# Swapping side chains on a minibinder for an Amborella dioxygenase

The target is an isopenicillin N synthase-like Fe(2+) 2OG dioxygenase domain-containing protein from Amborella trichopoda, or possibly one domain of it.

Target sequence: MVLGKGWHADISALTLLAQIQPSGLEIRGQDNEWIKAKSIPHSFTIQIGDLMEGYTNGLYKSVENRVVVSGKKEMYSVALAFVSAIEATVQPLPDLVNEQNPAKYEPFNYGNFYRVRRLSNCVKLASENDIVTIHTFKKPTTPAPTAAATVAA

The starting minibinder, 94 residues long: MFREWRRTLDDLGLEIILYEFENENGNLNFMIQFEYDISAFGSLKDTIDRFEKGARALLEFLKSSKDKDESEKRAEKLLEILIEKFKSIKESLK

Predicted complex (target, then binder):
Amino acid sequence: MVLGKGWHADISALTLLAQIQPSGLEIRGQDNEWIKAKSIPHSFTIQIGDLMEGYTNGLYKSVENRVVVSGKKEMYSVALAFVSAIEATVQPLPDLVNEQNPAKYEPFNYGNFYRVRRLSNCVKLASENDIVTIHTFKKPTTPAPTAAATVAA
Amino acid sequence: MFREWRRTLDDLGLEIILYEFENENGNLNFMIQFEYDISAFGSLKDTIDRFEKGARALLEFLKSSKDKDESEKRAEKLLEILIEKFKSIKESLK
């Protein structure tokens, strides 16, 4: 098994992925098993990413994906990733926040999130450990101080 | 091996990235990714037009290279095919 692009959650709100050759795309299911995405001619796979989870207050959850390259042929794919402006503040949309469903995510700057994510995806991780994901900004179940954040937006 | 080519088009709210990576069998794999600022979203036709412009910008960047290796030549071919598909999609939209 060879991973072309390692397992990760997409940073985007939505990613539309077209596999031009037989697909190696796998999605991580709720039971942590990898599910092979069918390659359907003339179609896109639609994947939900970290921005969607942030903006929707967790109504739609980001999912992990990976590309497995198992054949002996060259493989091609095209991805359309819908993201935010570099200066955007990502936080739950006001219409999705109320007393029964309080904000579950801390606001963050998209551009900074993108830069940190890109660096962790492209190089081996140093001492900092994991790839920064939307989970990094998830609030505790009780009001939490901002003192836990070490990297300013 | 991992390579990427990238062009940012701020006026279009778009960044296009071409990734190339090699699997354990020595086969090259390509991914073309369009990162599009959703706040710049207009009609679907306008969006596809912006994607075509992004692909052309990356293609022009690759074509400006003096000594292209096989990976760069393949990347140009993929971008040419993609541009033609965007043109076809735009013609089918209202």
């Amino acid at each position: 098994m060879v991973l072309g692009k390692g397992w990760h959650a997409d940073i985007s709100a939505l990613t539309l992925l077209a596999q031009i050759q037989p697909s190696g795309l796998e999605i991580r299911g709720q039971d942590n098993e990898w599910i092979k995405a069918k390659s359907i001619p003339h179609s896109f796979t639609i994947q939900i990413g970290d921005l969607m989870e942030g903006y929707t207050n967790g109504l739609y959850k980001s999912v992990e994906n990976r590309v497995v390259v198992s054949g002996k042929k060259e493989m091609y794919s095209v991805a359309l990733a819908f993201v935010s402006a570099i200066e955007a503040t990502v936080q739950p949309l006001p219409d999705l926040v109320n007393e029964q469903n309080p904000a579950k995510y801390e606001p963050f700057n998209y551009g900074n999130f993108y830069r940190v994510r890109r660096l962790s995806n492209c190089v081996k991780l140093a001492s900092e450990n994991d790839i920064v994901t939307i989970h990094t900004f998830k609030k505790p179940t009780t009001p939490a101080p901002t003192a836990a954040a070490t990297v300013a937006a | 091996m991992f390579r990427e080519w990238r062009r940012t088009l701020d006026d279009l709210g778009l960044e296009i990235i071409l990734y190339e990576f090699e699997n354990e069998n020595g086969n090259l794999n390509f991914m073309i990714q369009f990162e599009y600022d959703i706040s710049a979203f207009g009609s679907l036709k306008d969006t596809i037009d912006r994607f075509e412009k992004g692909a052309r910008a990356l293609l022009e960047f690759l074509k400006s290279s003096k000594d292209k290796d096989e990976s760069e030549k393949r990347a140009e071919k993929l971008l040419e095919i993609l541009i033609e598909k965007f043109k076809s999609i735009k013609e089918s939209l209202k």

The site centers on the target strand from M75 to V83, together with nearby loops and the helical residues Y114 and R118. The binder's third strand pairs with that strand through backbone hydrogen bonds, while its other strands and its helices add side-chain contacts. All structures and binding effects here are model predictions, not experimental findings. Every swap is in the binder.

## 1. R6L/N27Y

R6, on the first strand, hydrogen-bonds to target Y114 and lies against the like-charged target R118. N27, on the third strand, only grazes the target's G71–K73 loop. The predicted binding outlook is negative, so the starting design stays.

The candidate has no reliable pose to inspect. Losing arginine's hydrogen bond may outweigh any relief from repulsion, but the bulky tyrosine could equally be responsible.

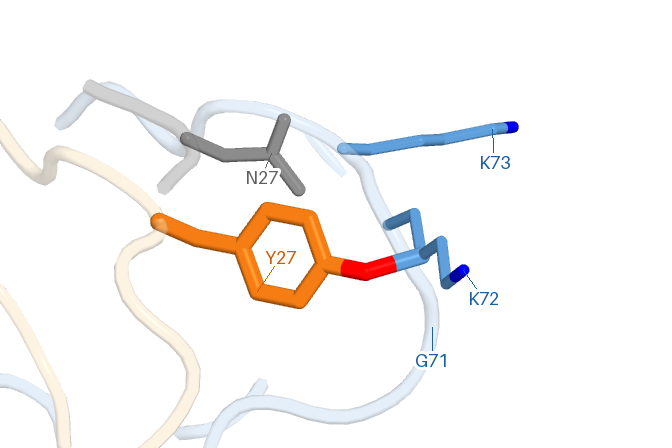
N27Y beside target G71, K72 and K73, with the old side chain gray, the new one orange and target residues blue. These views use one predicted model apiece and draw its polar contacts as dashes; the discussion ignores those that don't recur across predictions.

## 2. R6L/E15F

R6 and the second strand's E15 both hydrogen-bond to target Y114. The takeaway is that modelled binding deteriorates, and neither swap is kept.

The binder's placement is uncertain. Neither new side chain can make those hydrogen bonds, which suggests that Y114 benefits from polar partners here, although the swaps cannot be judged separately.

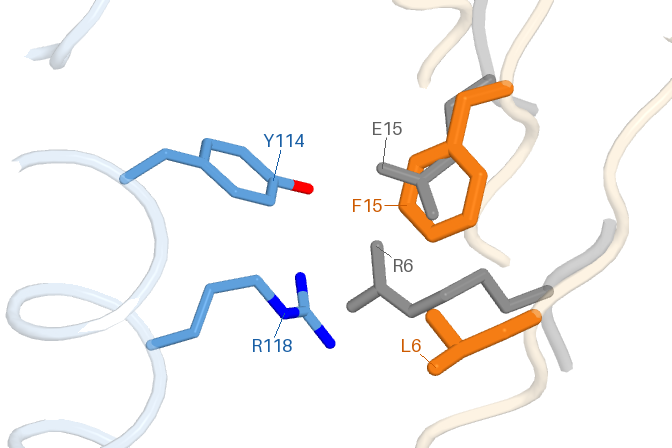
R6L/E15F with target Y114 and R118.

## 3. F30Y/F51W

F30 pairs its backbone with target M75 and S77 and rests against target Y76. F51 reaches from the first helix to target L80. For this pair the computed binding verdict is unfavorable, and the starting design remains.

No dependable complex emerges. Both swaps enlarge an aromatic side chain, so crowding is plausible, particularly from tryptophan near L80.

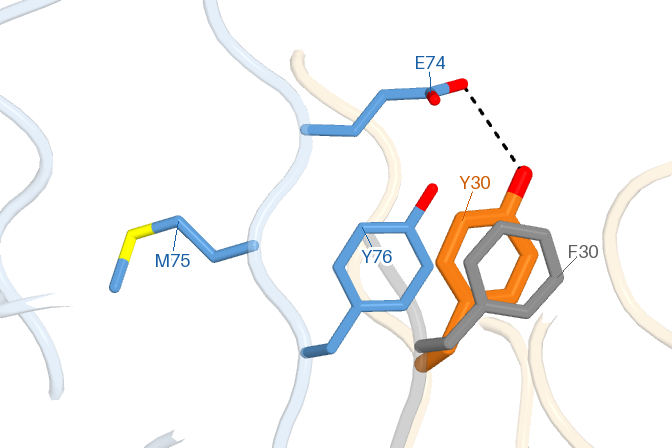
F30Y with target E74, M75 and Y76.

## 4. E35P

E35, within the pairing strand, touches target Y114 and hydrogen-bonds to it. Predicted affinity after E35P is sharply reduced, and the swap is dropped.

The new contacts cannot be trusted, but chemistry offers a likely reason. Proline lacks a backbone NH and restricts backbone geometry, so it may distort the strand between F34 and Y36, both of which pair with the target.

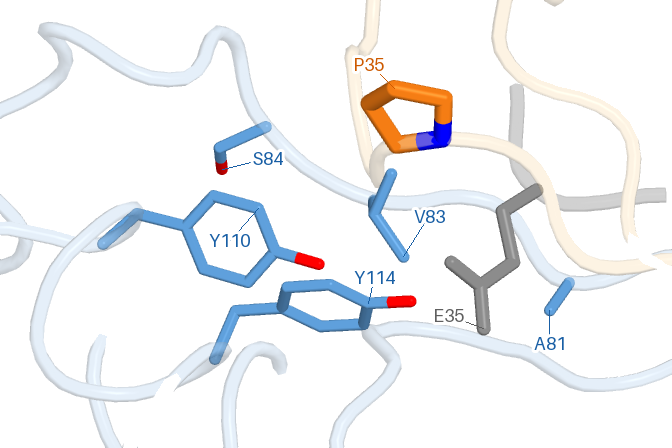
E35P laid onto the earlier design's pose, with target A81, V83, S84, Y110 and Y114.

## 5. F2I/F30S

F2, on the first strand, has no lasting target contact, while F30 meets target M75, Y76 and S77. The expected binding outlook is neutral, so the starting design stays.

I2 makes no steady contact either, and S30 keeps both the backbone pairing and the Y76 contact. Elsewhere, binder F41 and T47 reach target F82 and binder I89 reaches target F44, while E15 loses its hydrogen bond to target Y114. Position 30 may depend more on its backbone than its ring, though these shifts could mask a cost.

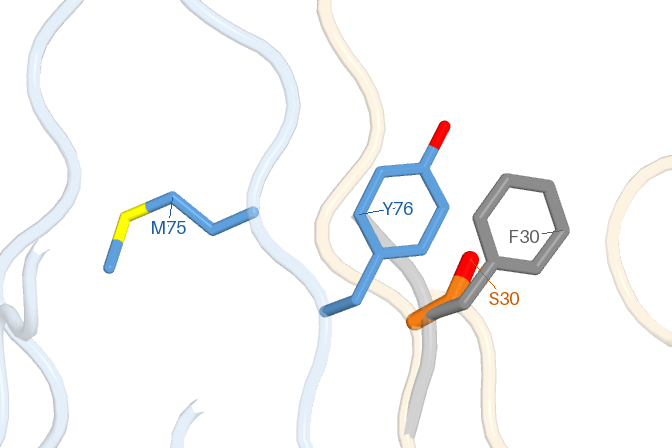
F30S with target M75 and Y76.

## 6. F34R/D37E

F34, midway along the pairing strand, covers target V78 and L80 and makes backbone hydrogen bonds to target A79 and A81. At the strand's end, D37 touches target S84 and A85 and hydrogen-bonds to the latter's backbone. Predicted binding deteriorates severely, and both swaps are discarded.

The model cannot place this candidate with confidence. A charged arginine against hydrophobic V78 and L80 is the likelier problem, though the longer acid at 37 may contribute.

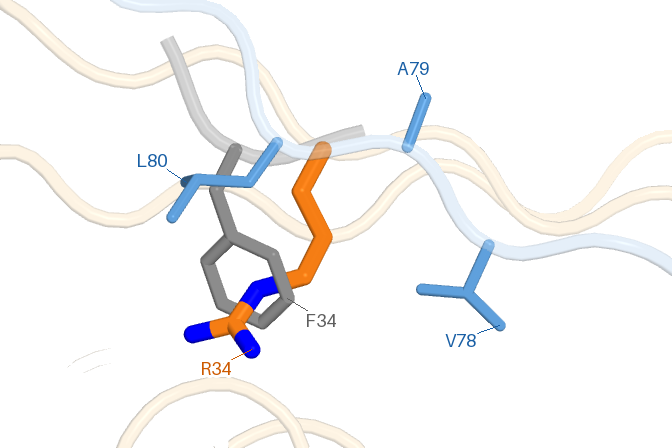
F34R with target V78, A79 and L80.

## 7. F21Y/L78Y

F21, on the second strand, lies over target G4, and binder L78, on the second helix, touches target Y76. The modelled binding verdict is unfavorable, leaving the starting design in place.

Both tyrosines retain those contacts. Binder Y78 adds a hydrogen bond to the backbone of target S77, and I32 meets target V78, but the salt bridge from binder R74 to target E74 disappears. That loss, or the cost of burying hydroxyl groups, may outweigh the additions.

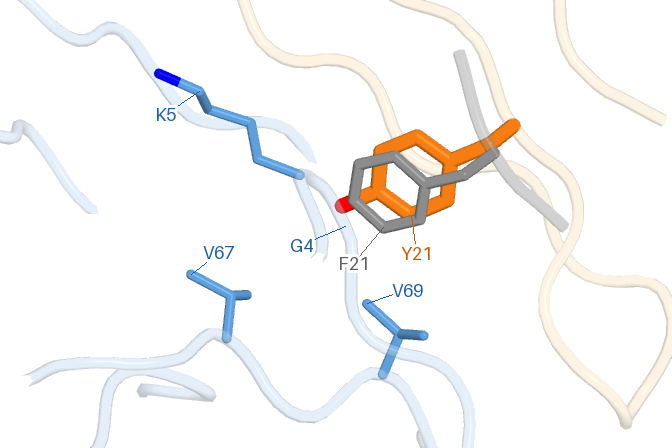
F21Y with target G4, K5, V67 and V69.

## 8. L28V

L28, early in the pairing strand, only brushes target E74 and M75. Computed affinity after L28V is essentially unchanged, and the swap is not carried forward.

Valine makes the same glancing contact. Shortening a side chain that contributes so little to the interface probably costs little.

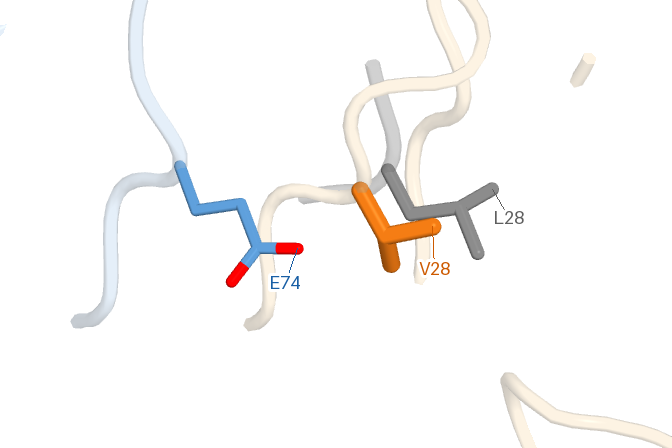
L28V beside target E74.

## 9. L28A/F51H

L28 sits at the fringe by target E74 and M75, whereas F51 leans on target L80. The predicted binding outlook is negative, and the starting design is still the best design so far.

There is no trustworthy pose. Polar histidine may be a poor partner for L80, or alanine may remove support within the binder's own fold.

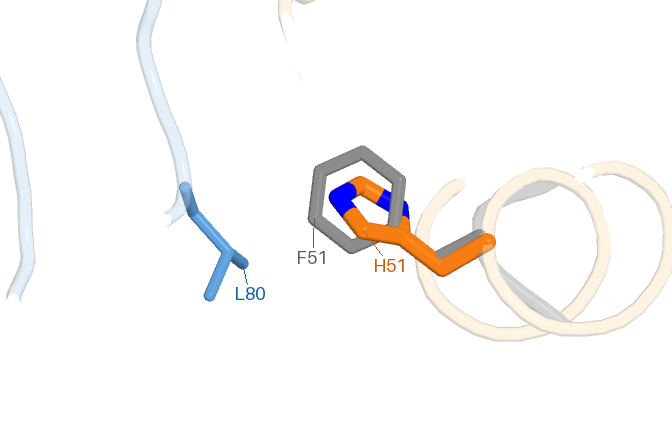
F51H beside target L80.

## 10. N25Q/F34W

N25, in a loop, skims target G71. F34 contacts target V78 and L80 from the middle of the strand pairing. The takeaway is that expected binding deteriorates greatly, so neither swap survives.

The bound arrangement is again unresolved. Tryptophan is hydrophobic but may be too large here. Both candidates that replace F34 fare very poorly, which points to a close fit for phenylalanine, although each carries a second swap.

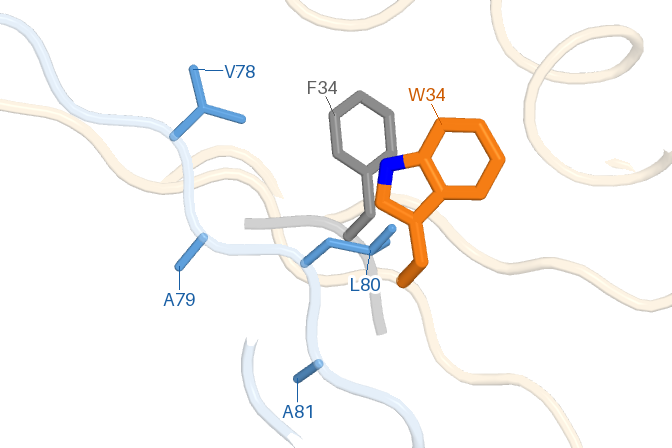
F34W with target V78, A79, L80 and A81.

## 11. L28I/F30Y

L28 lightly contacts target E74 and M75, and F30 sits against target Y76. The computed binding verdict is neutral, and the starting design stays.

I28 remains peripheral, while Y30 preserves the Y76 contact and the backbone bonds to target M75 and S77. Since F30Y is tolerated here, F51W becomes the stronger suspect in candidate 3.

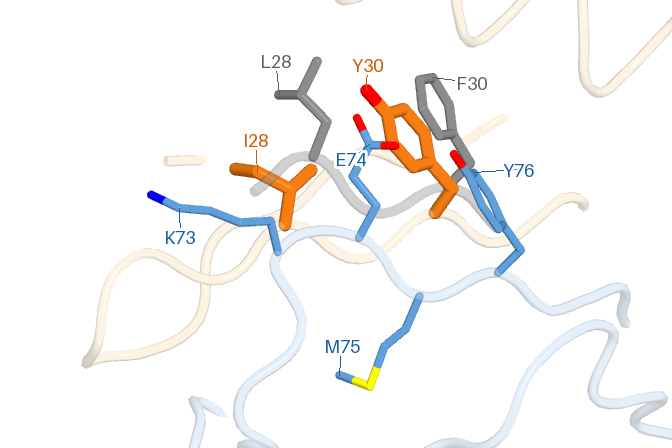
L28I/F30Y with target K73, E74, M75 and Y76.

## 12. F2L/E35L

F2 does not consistently reach the target, while E35 lies against target Y114 and hydrogen-bonds to it. Predicted affinity after F2L/E35L is improved, making this the best design so far.

L2 also lacks a steady contact. L35 gives up the hydrogen bond and nestles against target A81 and Y114, and binder R74 gains a hydrogen bond to target Y76. Leucine probably suits this largely nonpolar patch because it avoids the cost of stripping water from a charge. F2L could still contribute indirectly.

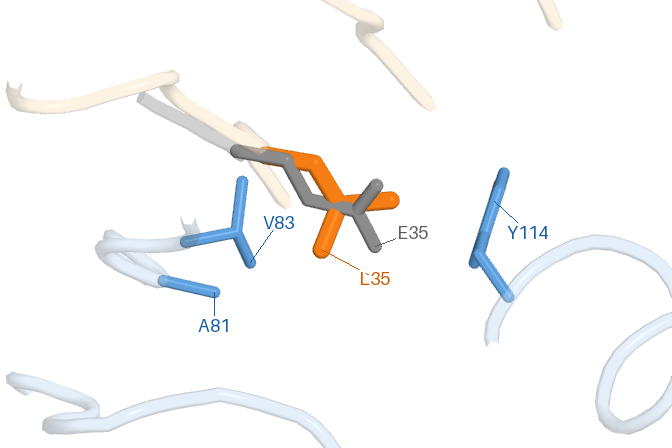
E35L with target A81, V83 and Y114.

## 13. F51M

In the design carrying F2L/E35L, F51 still meets target L80 from the first helix. The modelled binding outlook is positive, and F51M joins the best design so far.

M51 keeps that contact and binder Y36 now reaches L80 too, while D37 loses touch with target S84. This lone swap earns the credit. Flexible, nonpolar methionine may let its neighbors settle around L80 in a way that the rigid rings of phenylalanine, tryptophan and histidine do not.

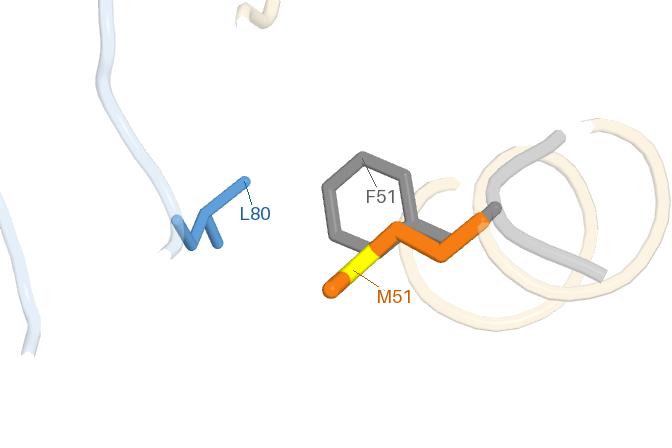
F51M beside target L80.

## 14. M31Q/R74K

M31, on the pairing strand, touches target S77. Binder R74, on the second helix, forms a salt bridge with target E74. The takeaway is that predicted binding improves, and both swaps enter the best design so far.

Q31 still touches S77 and now hydrogen-bonds to it and to target K5, while K74 preserves the salt bridge. Glutamine offers roughly methionine's reach with a polar tip, which plausibly explains the gain, although its effect is not separated from that of R74K.

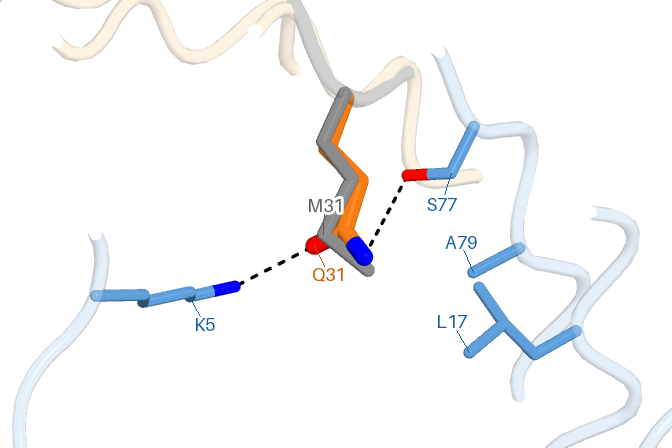
M31Q with target K5, L17, S77 and A79.

## 15. I38L/K85R

I38, in the loop after the pairing strand, contacts target F82 and shares a backbone hydrogen bond with target V83. Binder K85, on the second helix, has no persistent partner on the target. The expected binding verdict is neutral, so candidate 14 remains the best design so far.

L38 reproduces isoleucine's contacts and R85 gains none, while N27 slips off target K72. These conservative swaps seem to leave the important chemistry intact.

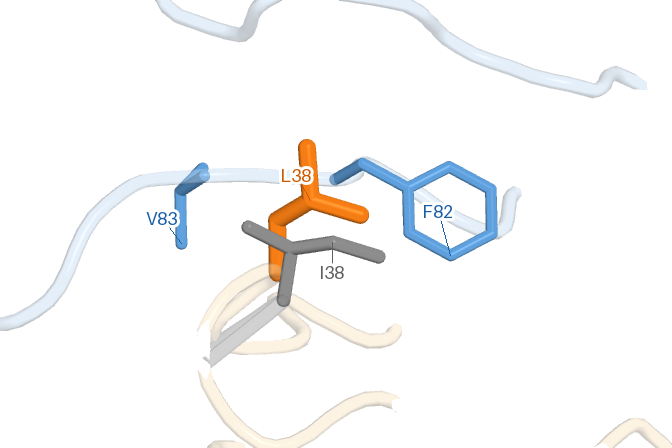
I38L with target F82 and V83.

## 16. E15N/N27D

E15 rests against target Y114 and hydrogen-bonds to it. In the best design so far, N27 hydrogen-bonds to the backbone of target G71 and touches target K72. Computed affinity after E15N/N27D is greatly reduced, and both swaps are dropped.

N15 has no stable target contact and D27 only grazes the target loop, although binder K74 gains packing against target E74. Asparagine is probably too short at 15, and aspartate at 27 lacks the amide that can donate a hydrogen bond. Either loss could drive the decline.

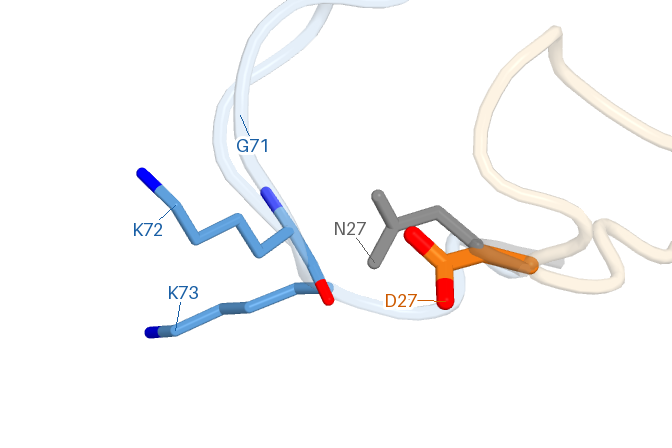
N27D with target G71, K72 and K73.

## The resulting design

The overall best is candidate 14, carrying F2L/M31Q/E35L/F51M/R74K. It is predicted to bind far better than the starting design, and its interface is modelled with confidence.

Final sequence: MLREWRRTLDDLGLEIILYEFENENGNLNFQIQFLYDISAFGSLKDTIDRMEKGARALLEFLKSSKDKDESEKKAEKLLEILIEKFKSIKESLK

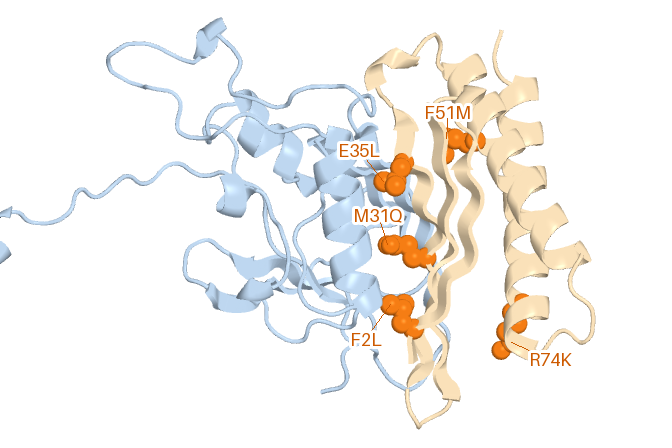
The whole final complex, with the target pale blue, the binder pale orange and side chains that differ from the start as orange spheres.

## What this target wants from a binder

The predictions favor a binder whose backbone at positions 30, 32, 34, 36 and 38 pairs with the target from M75 to V83. They favor well-fitted hydrophobic side chains along that seam: phenylalanine at 34 against target V78 and L80, Y36 against target L80 and F82, and flexible methionine at 51. Leucine appears to suit position 35, which finally contacts target V83 and Y114.

Around this core, the favored design uses polar side chains with enough reach. R6 and E15 hydrogen-bond to target Y114, N27 to target G71, and Q31 to target K5 and S77, while a positive charge at 74 meets target E74. Positions 28 and 38 appear to tolerate similar aliphatic residues, and position 30 accepts serine or tyrosine when its backbone pairing holds.

The predictions argue most directly against proline at 35. With less certainty, because the swaps come in pairs, they disfavor charge or extra bulk at 34, tryptophan or histidine at 51, tyrosines at 21 and 78 together, and removing the hydrogen bonds made by 6, 15 and 27.